Biochemist: The target is an alpha/beta fold hydrolase from Methanobrevibacter: MKLNYVVEGKGEPLIFLHGLSDDLRYWEVLTSTLKKKYQVIRIDLRGHGESELGDDEITIDTYADDLKDLLDDLKIDAGNLIGFSLGGRCCNGFCNQISELCIFDCIDVNFCEMR

The starting nanobody, numbered sequentially along its chain, is: QVQLVESGGGPVEAGGSLRLSCAASGRTDGDYIMAWFRQAPGKEREFLSVLFSSNDYTSIADSVKGRFTMSRDPAKITVYLQMNGLKPEDTAVYYCAADAVIRVTGGREDVYADDWGQGTQVTVSS

Folding the sequences together gives this model.
Amino acid sequence: MKLNYVVEGKGEPLIFLHGLSDDLRYWEVLTSTLKKKYQVIRIDLRGHGESELGDDEITIDTYADDLKDLLDDLKIDAGNLIGFSLGGRCCNGFCNQISELCIFDCIDVNFCEMR
Amino acid sequence: QVQLVESGGGPVEAGGSLRLSCAASGRTDGDYIMAWFRQAPGKEREFLSVLFSSNDYTSIADSVKGRFTMSRDPAKITVYLQMNGLKPEDTAVYYCAADAVIRVTGGREDVYADDWGQGTQVTVSS
């Protein structure tokens, strides 16, 4: 199962995770300027926007696994995760799973930093 | 403003190989995202390959996977498209593009760009 996402811009990665009932368009206005200095990655979380729901039980770990698979596909092993509401919980769940070996800053309630 | 110059096109016999180059000017440093497209007469422009200079991520369109390979020069802003096993249906103008945007929907990868080179003609004879 693959998430729907958009990659634009170059530089340090910024990965944006929307809240419940939203999709990656939530971030369009904010990222229109940021893509001039950063590699901006906006995703549709599982079961939102154009991303399929799939057959798995939906937990924070499910969202975190989806995010890991996406970042591995793009060869991104460090960057900034920016989550709002549900996205913030997913961001924190991902950071908890990888706390020992991966360098990601996680931003909840719009911002959650790690490192 | 980036300026893109493609080179390396020309006539080639079926089964042959060509290596296209695209040099970018007006930029002296930093990461880049560059892509190759082609356009055959009477058809829409077709995405072929994209490369991120930051981590050397590459993606190749299924239509040319196994025959075409994208790479870059580590010392300058130059990307290459190595084309092997050329077929008459590969005849097209080949374009280099910069600042590519990647969208994946339903597993399908679509790539867009606003900055394009002039193109280089590849003609494959049977």
């Amino acid at each position: 199962m693959k998430l729907n996402y958009v990659v634009e811009g170059k530089g340090e990665p910024l990965i944006f995770l929307h809240g419940l009932s939203d999709d990656l368009r939530y971030w369009e206005v904010l990222t229109s300027t940021l893509k001039k200095k950063y590699q901006v990655i906006r995703i549709d979380l599982r079961g939102h926007g154009e991303s399929e729901l799939g057959d798995d039980e939906i937990t924070i770990d499910t969202y975190a696994d989806d995010l890991k698979d996406l970042l591995d596909d793009l060869k991104i092993d460090a960057g900034n995760l920016i989550g709002f509401s549900l996205g913030g919980r997913c961001c924190n769940g991902f950071c908890n799973q990888i706390s020992e070996l991966c360098i990601f800053d996680c931003i909840d309630v719009n911002f959650c930093e790690m490192r | 403003q980036v300026q893109l110059v493609e080179s390396g096109g020309g006539p080639v016999e079926a089964g042959g190989s060509l290596r296209l180059s695209c040099a970018a000017s007006g930029r002296t440093d930093g990461d880049y995202i560059m892509a190759w497209f082609r356009q055959a007469p009477g058809k829409e422009r077709e995405f072929l390959s994209v490369l991120f200079s930051s981590n050397d991520y590459t993606s190749i369109a299924d239509s040319v996977k196994g025959r075409f390979t994208m790479s870059r020069d580590p010392a300058k802003i130059t990307v290459y498209l190595q084309m092997n096993g050329l077929k008459p249906e590969d005849t097209a103008v080949y374009y280099c593009a910069a600042d590519a945007v990647i969208r994946v929907t339903g597993g399908r990868e679509d790539v867009y760009a606003d900055d394009w080179g002039q193109g280089t003609q590849v003609t494959v004879s049977s």

Structural biologist: All structures and binding effects here are computed rather than measured, so they may be mistaken.

Biochemist: Do R27Q, V104L and T105E together improve, impair or maintain binding?

Structural biologist: They likely impair it. In CDR1, Q27 removes a positive charge near the target's K10. In CDR3, L104 keeps the backbone hydrogen bond to the target's Y5 and also reaches K2. However, E105 gives up threonine's hydrogen bond to the target's N4 and its contact with E50, and binder Y57 loses target K75. An acid may be unwelcome near E50, but no substitution is isolated.

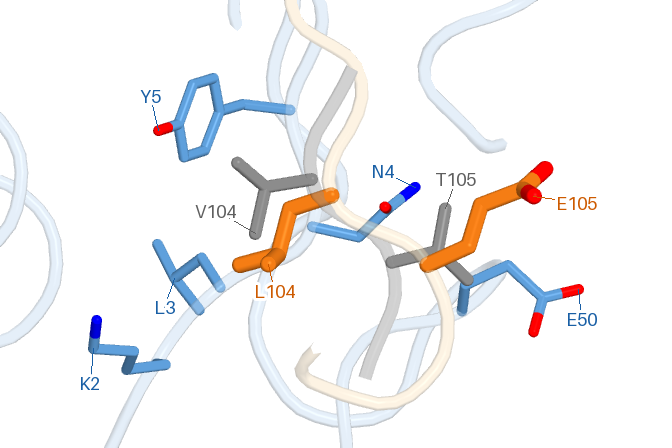
V104L and T105E near target K2, N4, Y5 and E50, with old side chains gray, new ones orange and target residues blue. Here and below, any dashes link polar atoms that lie close in one sampled model; the text follows the consensus of the predictions, so the two can differ.

Biochemist: Do R27W, Y57R and V104Y leave affinity intact?

Structural biologist: No, predicted affinity drops sharply, and the variant has no reliable placement on the target. Y57, in CDR2, normally rests against the target's D73, L74 and K75. Arginine could pair with D73, but would replace a flat ring with a positive charge near K75. The two new aromatics may matter just as much.

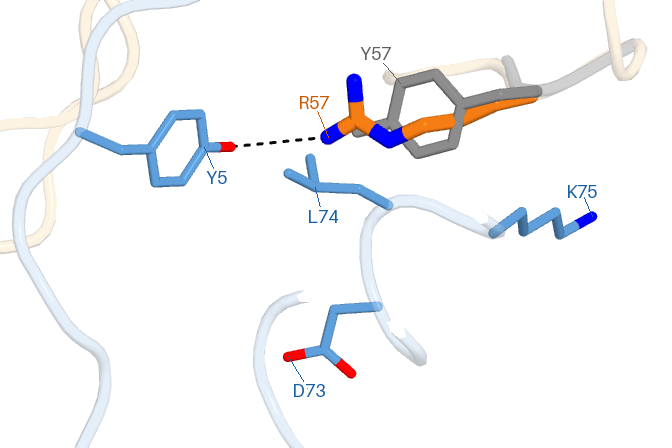
Y57R beside target D73, L74 and K75.

Biochemist: True or false: F52Y strengthens binding.

Structural biologist: False; binding is predicted to weaken. The CDR2 ring still meets the target's V7 and now reaches Q39, while binder I33 gains contact with target K10. These additions don't explain the decline, though burying a hydroxyl beside a nonpolar valine could be costly.

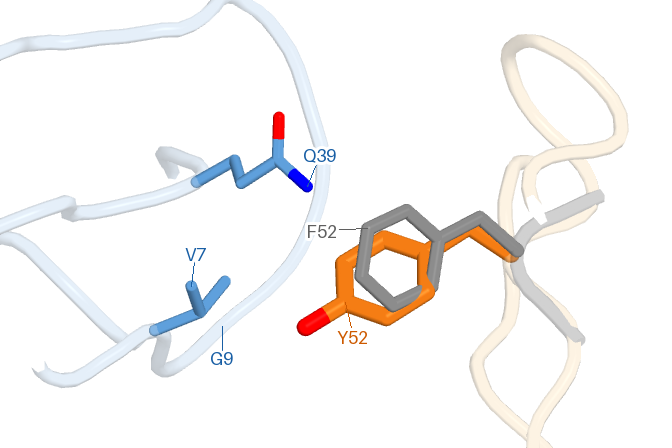
F52Y with target V7, G9 and Q39.

Biochemist: I'm thinking about V104G. Is it worth it?

Structural biologist: Probably, yes. A gain in binding is predicted, and this becomes the current lead. Glycine gives up valine's side-chain contact with the target's Y5 but keeps the backbone hydrogen bond. Elsewhere in CDR3, I102 settles against target V7 and E109 hydrogen-bonds to target Y5. The added flexibility may let the loop fit better along this strand.

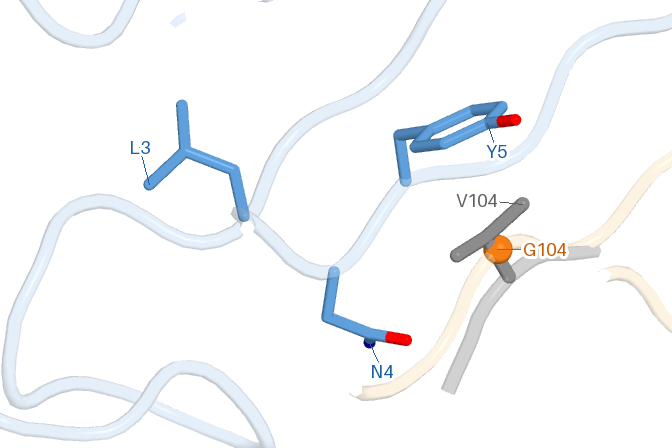
V104G alongside target L3, N4 and Y5.

Biochemist: Does G104I sacrifice binding strength?

Structural biologist: Yes, a great deal in the prediction, and no convincing complex emerges. Isoleucine may crowd the backbone pairing with the target's Y5. Size alone can't be the explanation, since valine and leucine both allowed that hydrogen bond.

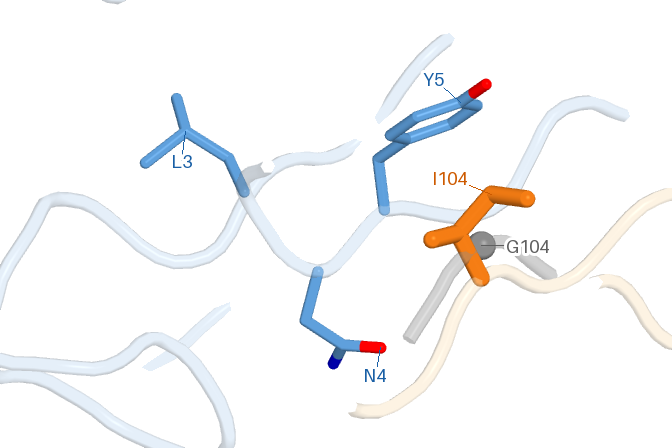
G104I next to target L3, N4 and Y5.

Biochemist: What is your estimate for N55Y, V101L and G104S?

Structural biologist: They likely impair binding severely, leaving the binding mode uncertain. In the current lead, N55 of CDR2 hydrogen-bonds to the backbone of the target's L74 and K75, and a tyrosine could hardly mimic that compact amide. The two CDR3 substitutions also alter residues facing the target's E8 and Y5, so the cause stays open.

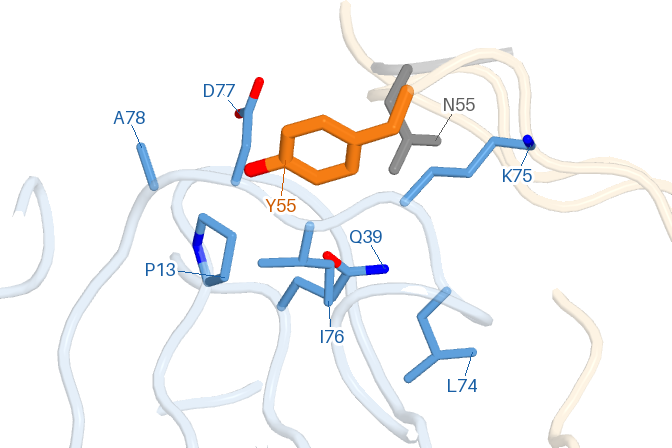
N55Y near target Q39, L74, K75, I76 and D77.

Biochemist: Is affinity preserved with S54D?

Structural biologist: No, a steep fall is predicted. This CDR2 serine has no lasting contact with the target, and aspartate only grazes the target's Q39. Binder I102 also loses its side-chain contact with target V7. The contacts hardly account for so large a drop, but a charge may be shielded from water here without finding a partner.

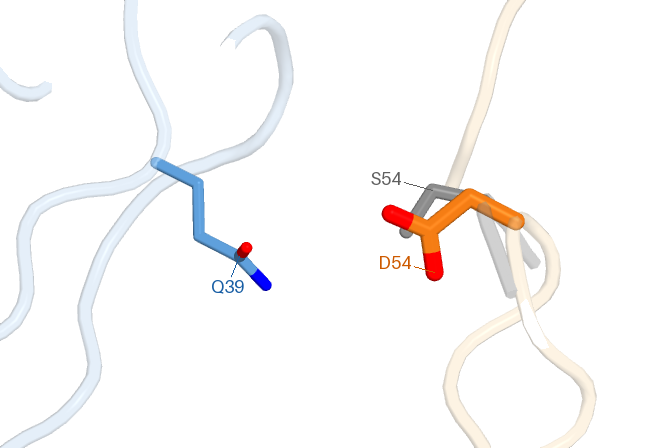
S54D beside target Q39.

Biochemist: True or false: I102Y tightens binding.

Structural biologist: False; modelled binding is much weaker. The CDR3 tyrosine keeps the backbone hydrogen bond and side-chain contact with the target's V7 and extends to Y5, while binder I33 also meets V7. But binder E109 loses its hydrogen bond to target Y5, and binder Y57 loses target K75. The ring may disturb the arrangement that came with G104.

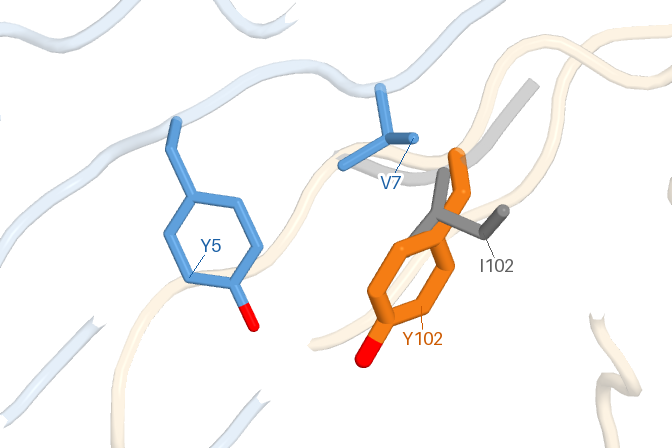
I102Y with target Y5 and V7.

Biochemist: Would Y57M, A100Y and V101R be worthwhile?

Structural biologist: Probably not; predicted binding falls a long way, with no dependable docking. Methionine removes the ring lying against the target's D73, L74 and K75. In CDR3, a small alanine skimming the target's V7 and E8 becomes bulky, and arginine replaces the valine against E8. A salt bridge is conceivable there, but nothing shows one forming.

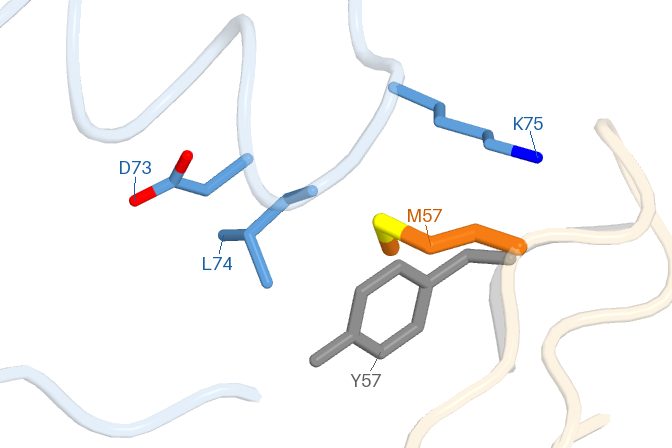
Y57M near target D73, L74 and K75, with the variant laid onto the earlier design's pose.

Biochemist: Does G107W cost binding strength?

Structural biologist: Yes, the expected cost is large, and the nanobody finds no clear position. This CDR3 glycine only brushes the target's K2, so little direct contact is at stake. The loop may need glycine's flexibility, or lack room for an indole.

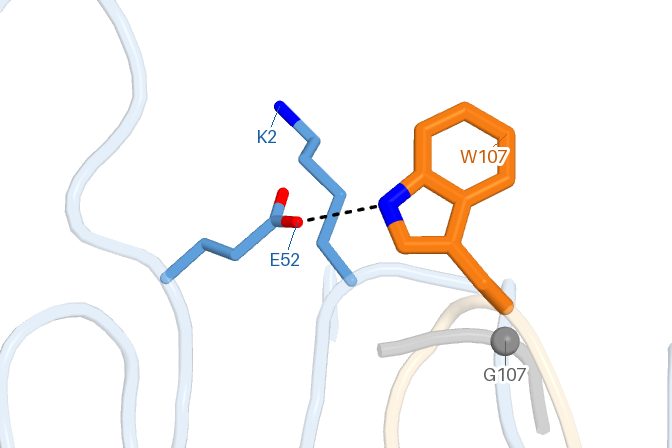
G107W near target K2 and E52.

Biochemist: Will I33T, V101F and G104W raise, lower or maintain binding?

Structural biologist: They likely lower it greatly, and the modelled complex is unreliable. I33T makes a CDR1 residue on the fringe of the target's V7, G9 and Q39 more polar. The others put large rings opposite the target's E8 and Y5. Crowding along that strand is plausible, but the effects can't be separated.

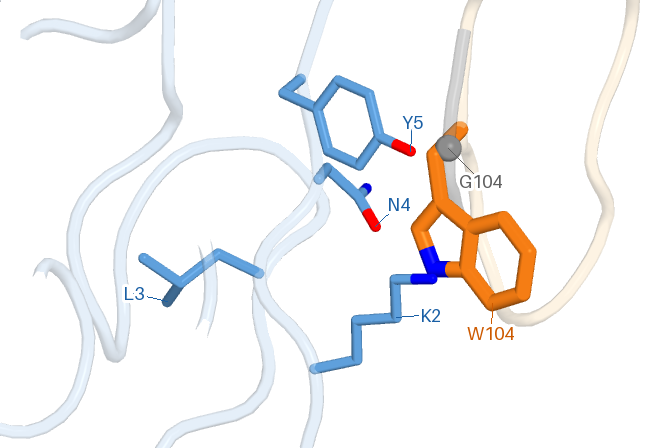
G104W alongside target K2, L3, N4 and Y5.

Biochemist: Does affinity hold with Y32G, V101T and G104V?

Structural biologist: Predicted affinity actually rises, making this the current lead. T101 has roughly valine's shape, so it stays against the target's E8 while its hydroxyl adds a hydrogen bond. Restored V104 leans on the target's Y5 again, and G32 removes a CDR1 ring that scarcely reached the target's K10.

Binder I33 gains contact with target V7, binder F52 with target L74, and binder S54 hydrogen-bonds to target Q39. Binder N55 no longer rests against target K75, and binder E109 loses its bond to target Y5. No single substitution can take the credit.

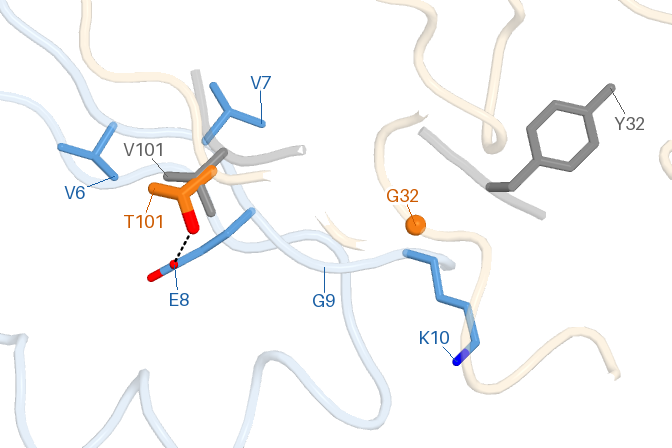
V101T and Y32G along target V6, V7, E8, G9 and K10.

Biochemist: True or false: Y57P, R103T and V104F strengthen binding.

Structural biologist: False; predicted binding is far weaker, with no trustworthy arrangement of the pair. Proline removes the ring beside the target's L74 and constrains CDR2. Threonine shortens the side chain lying against the target's V6, and phenylalanine adds bulk at its Y5. Any of these could be responsible.

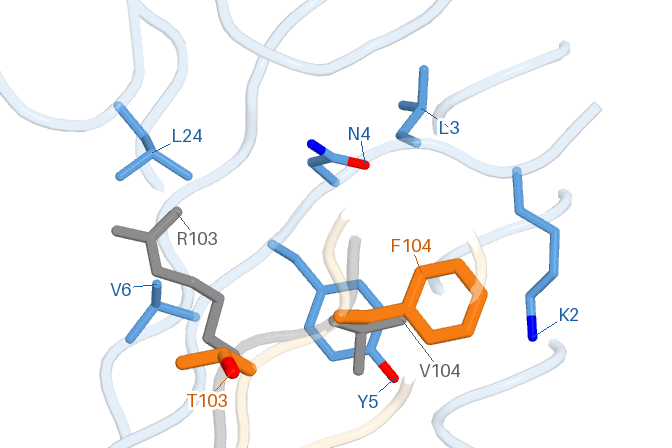
V104F and R103T near target N4, Y5, V6 and L24.

Biochemist: Is G30S worth making?

Structural biologist: Not for binding; essentially no change is expected, and the current lead stays. This CDR1 glycine just skims the target's K10, and serine makes no persistent contact, which fits a peripheral position.

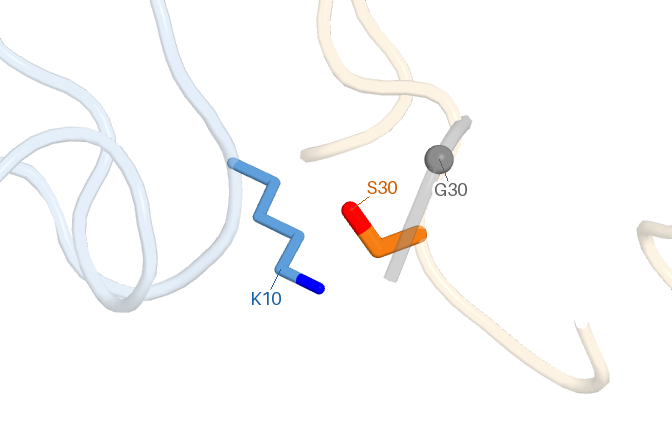
G30S near target K10.

Biochemist: Does I102Y on the current lead sacrifice binding strength?

Structural biologist: No, predicted strength improves, and the substitution is kept. In this background, isoleucine offers only the backbone hydrogen bond to the target's V7. Tyrosine retains it and lies across both Y5 and V7, while binder I33 gains contact with target E8.

The same substitution did badly alongside Y32, V101 and G104. Now the bond from binder E109 to target Y5 is already gone, so the ring may have less to disrupt.

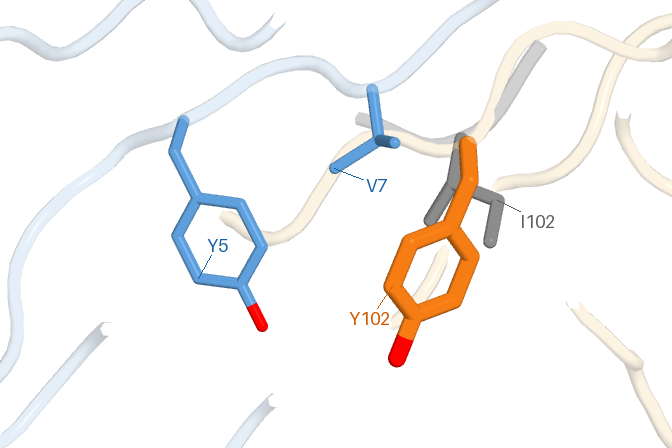
I102Y beside target Y5 and V7.

Biochemist: Which design is best overall?

Structural biologist: That last variant, which differs from the start by Y32G, V101T and I102Y. It is predicted to bind far better, with a confidently modelled interface: QVQLVESGGGPVEAGGSLRLSCAASGRTDGDGIMAWFRQAPGKEREFLSVLFSSNDYTSIADSVKGRFTMSRDPAKITVYLQMNGLKPEDTAVYYCAADATYRVTGGREDVYADDWGQGTQVTVSS

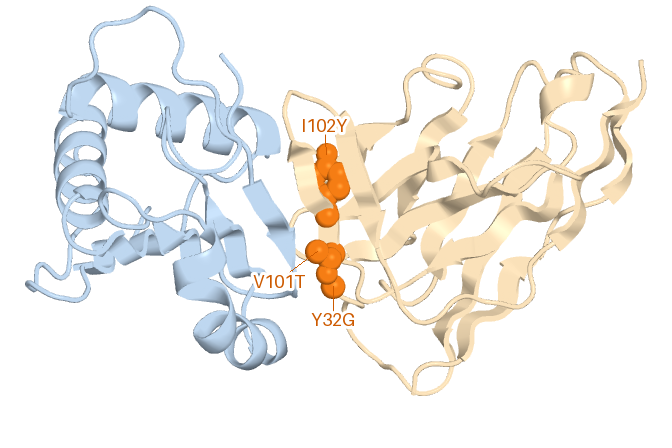
The final complex, with the target pale blue, the binder pale orange and side chains that differ from the start as orange spheres.

Biochemist: What does this target want from a binder?

Structural biologist: The predictions favor a CDR3 running along the target's Y5 to E8 strand, with backbone hydrogen bonds from binder positions 102 and 104. They favor glycine or valine at 104, depending on the neighbors, and tyrosine at 102 in the company of G32, T101 and V104. Small hydroxyl-bearing residues suit 101 and 105, where threonines bond to the target's E8 and N4, while binder R103 covers target V6.

Around that core, the nonpolar binder residues I33 and F52 meet target V7. The target's L74 region takes the binder's N55 amide and Y57 ring, and binder D29 forms a salt bridge with target K10.

The predictions argue against tyrosine at 52, aspartate at 54, isoleucine at 104 and tryptophan at 107. Aromatics at 104 and replacements of N55 or Y57 also look risky, though they appear only in combinations. Extra contacts alone don't ensure a predicted gain, so judge each side chain together with its neighbors.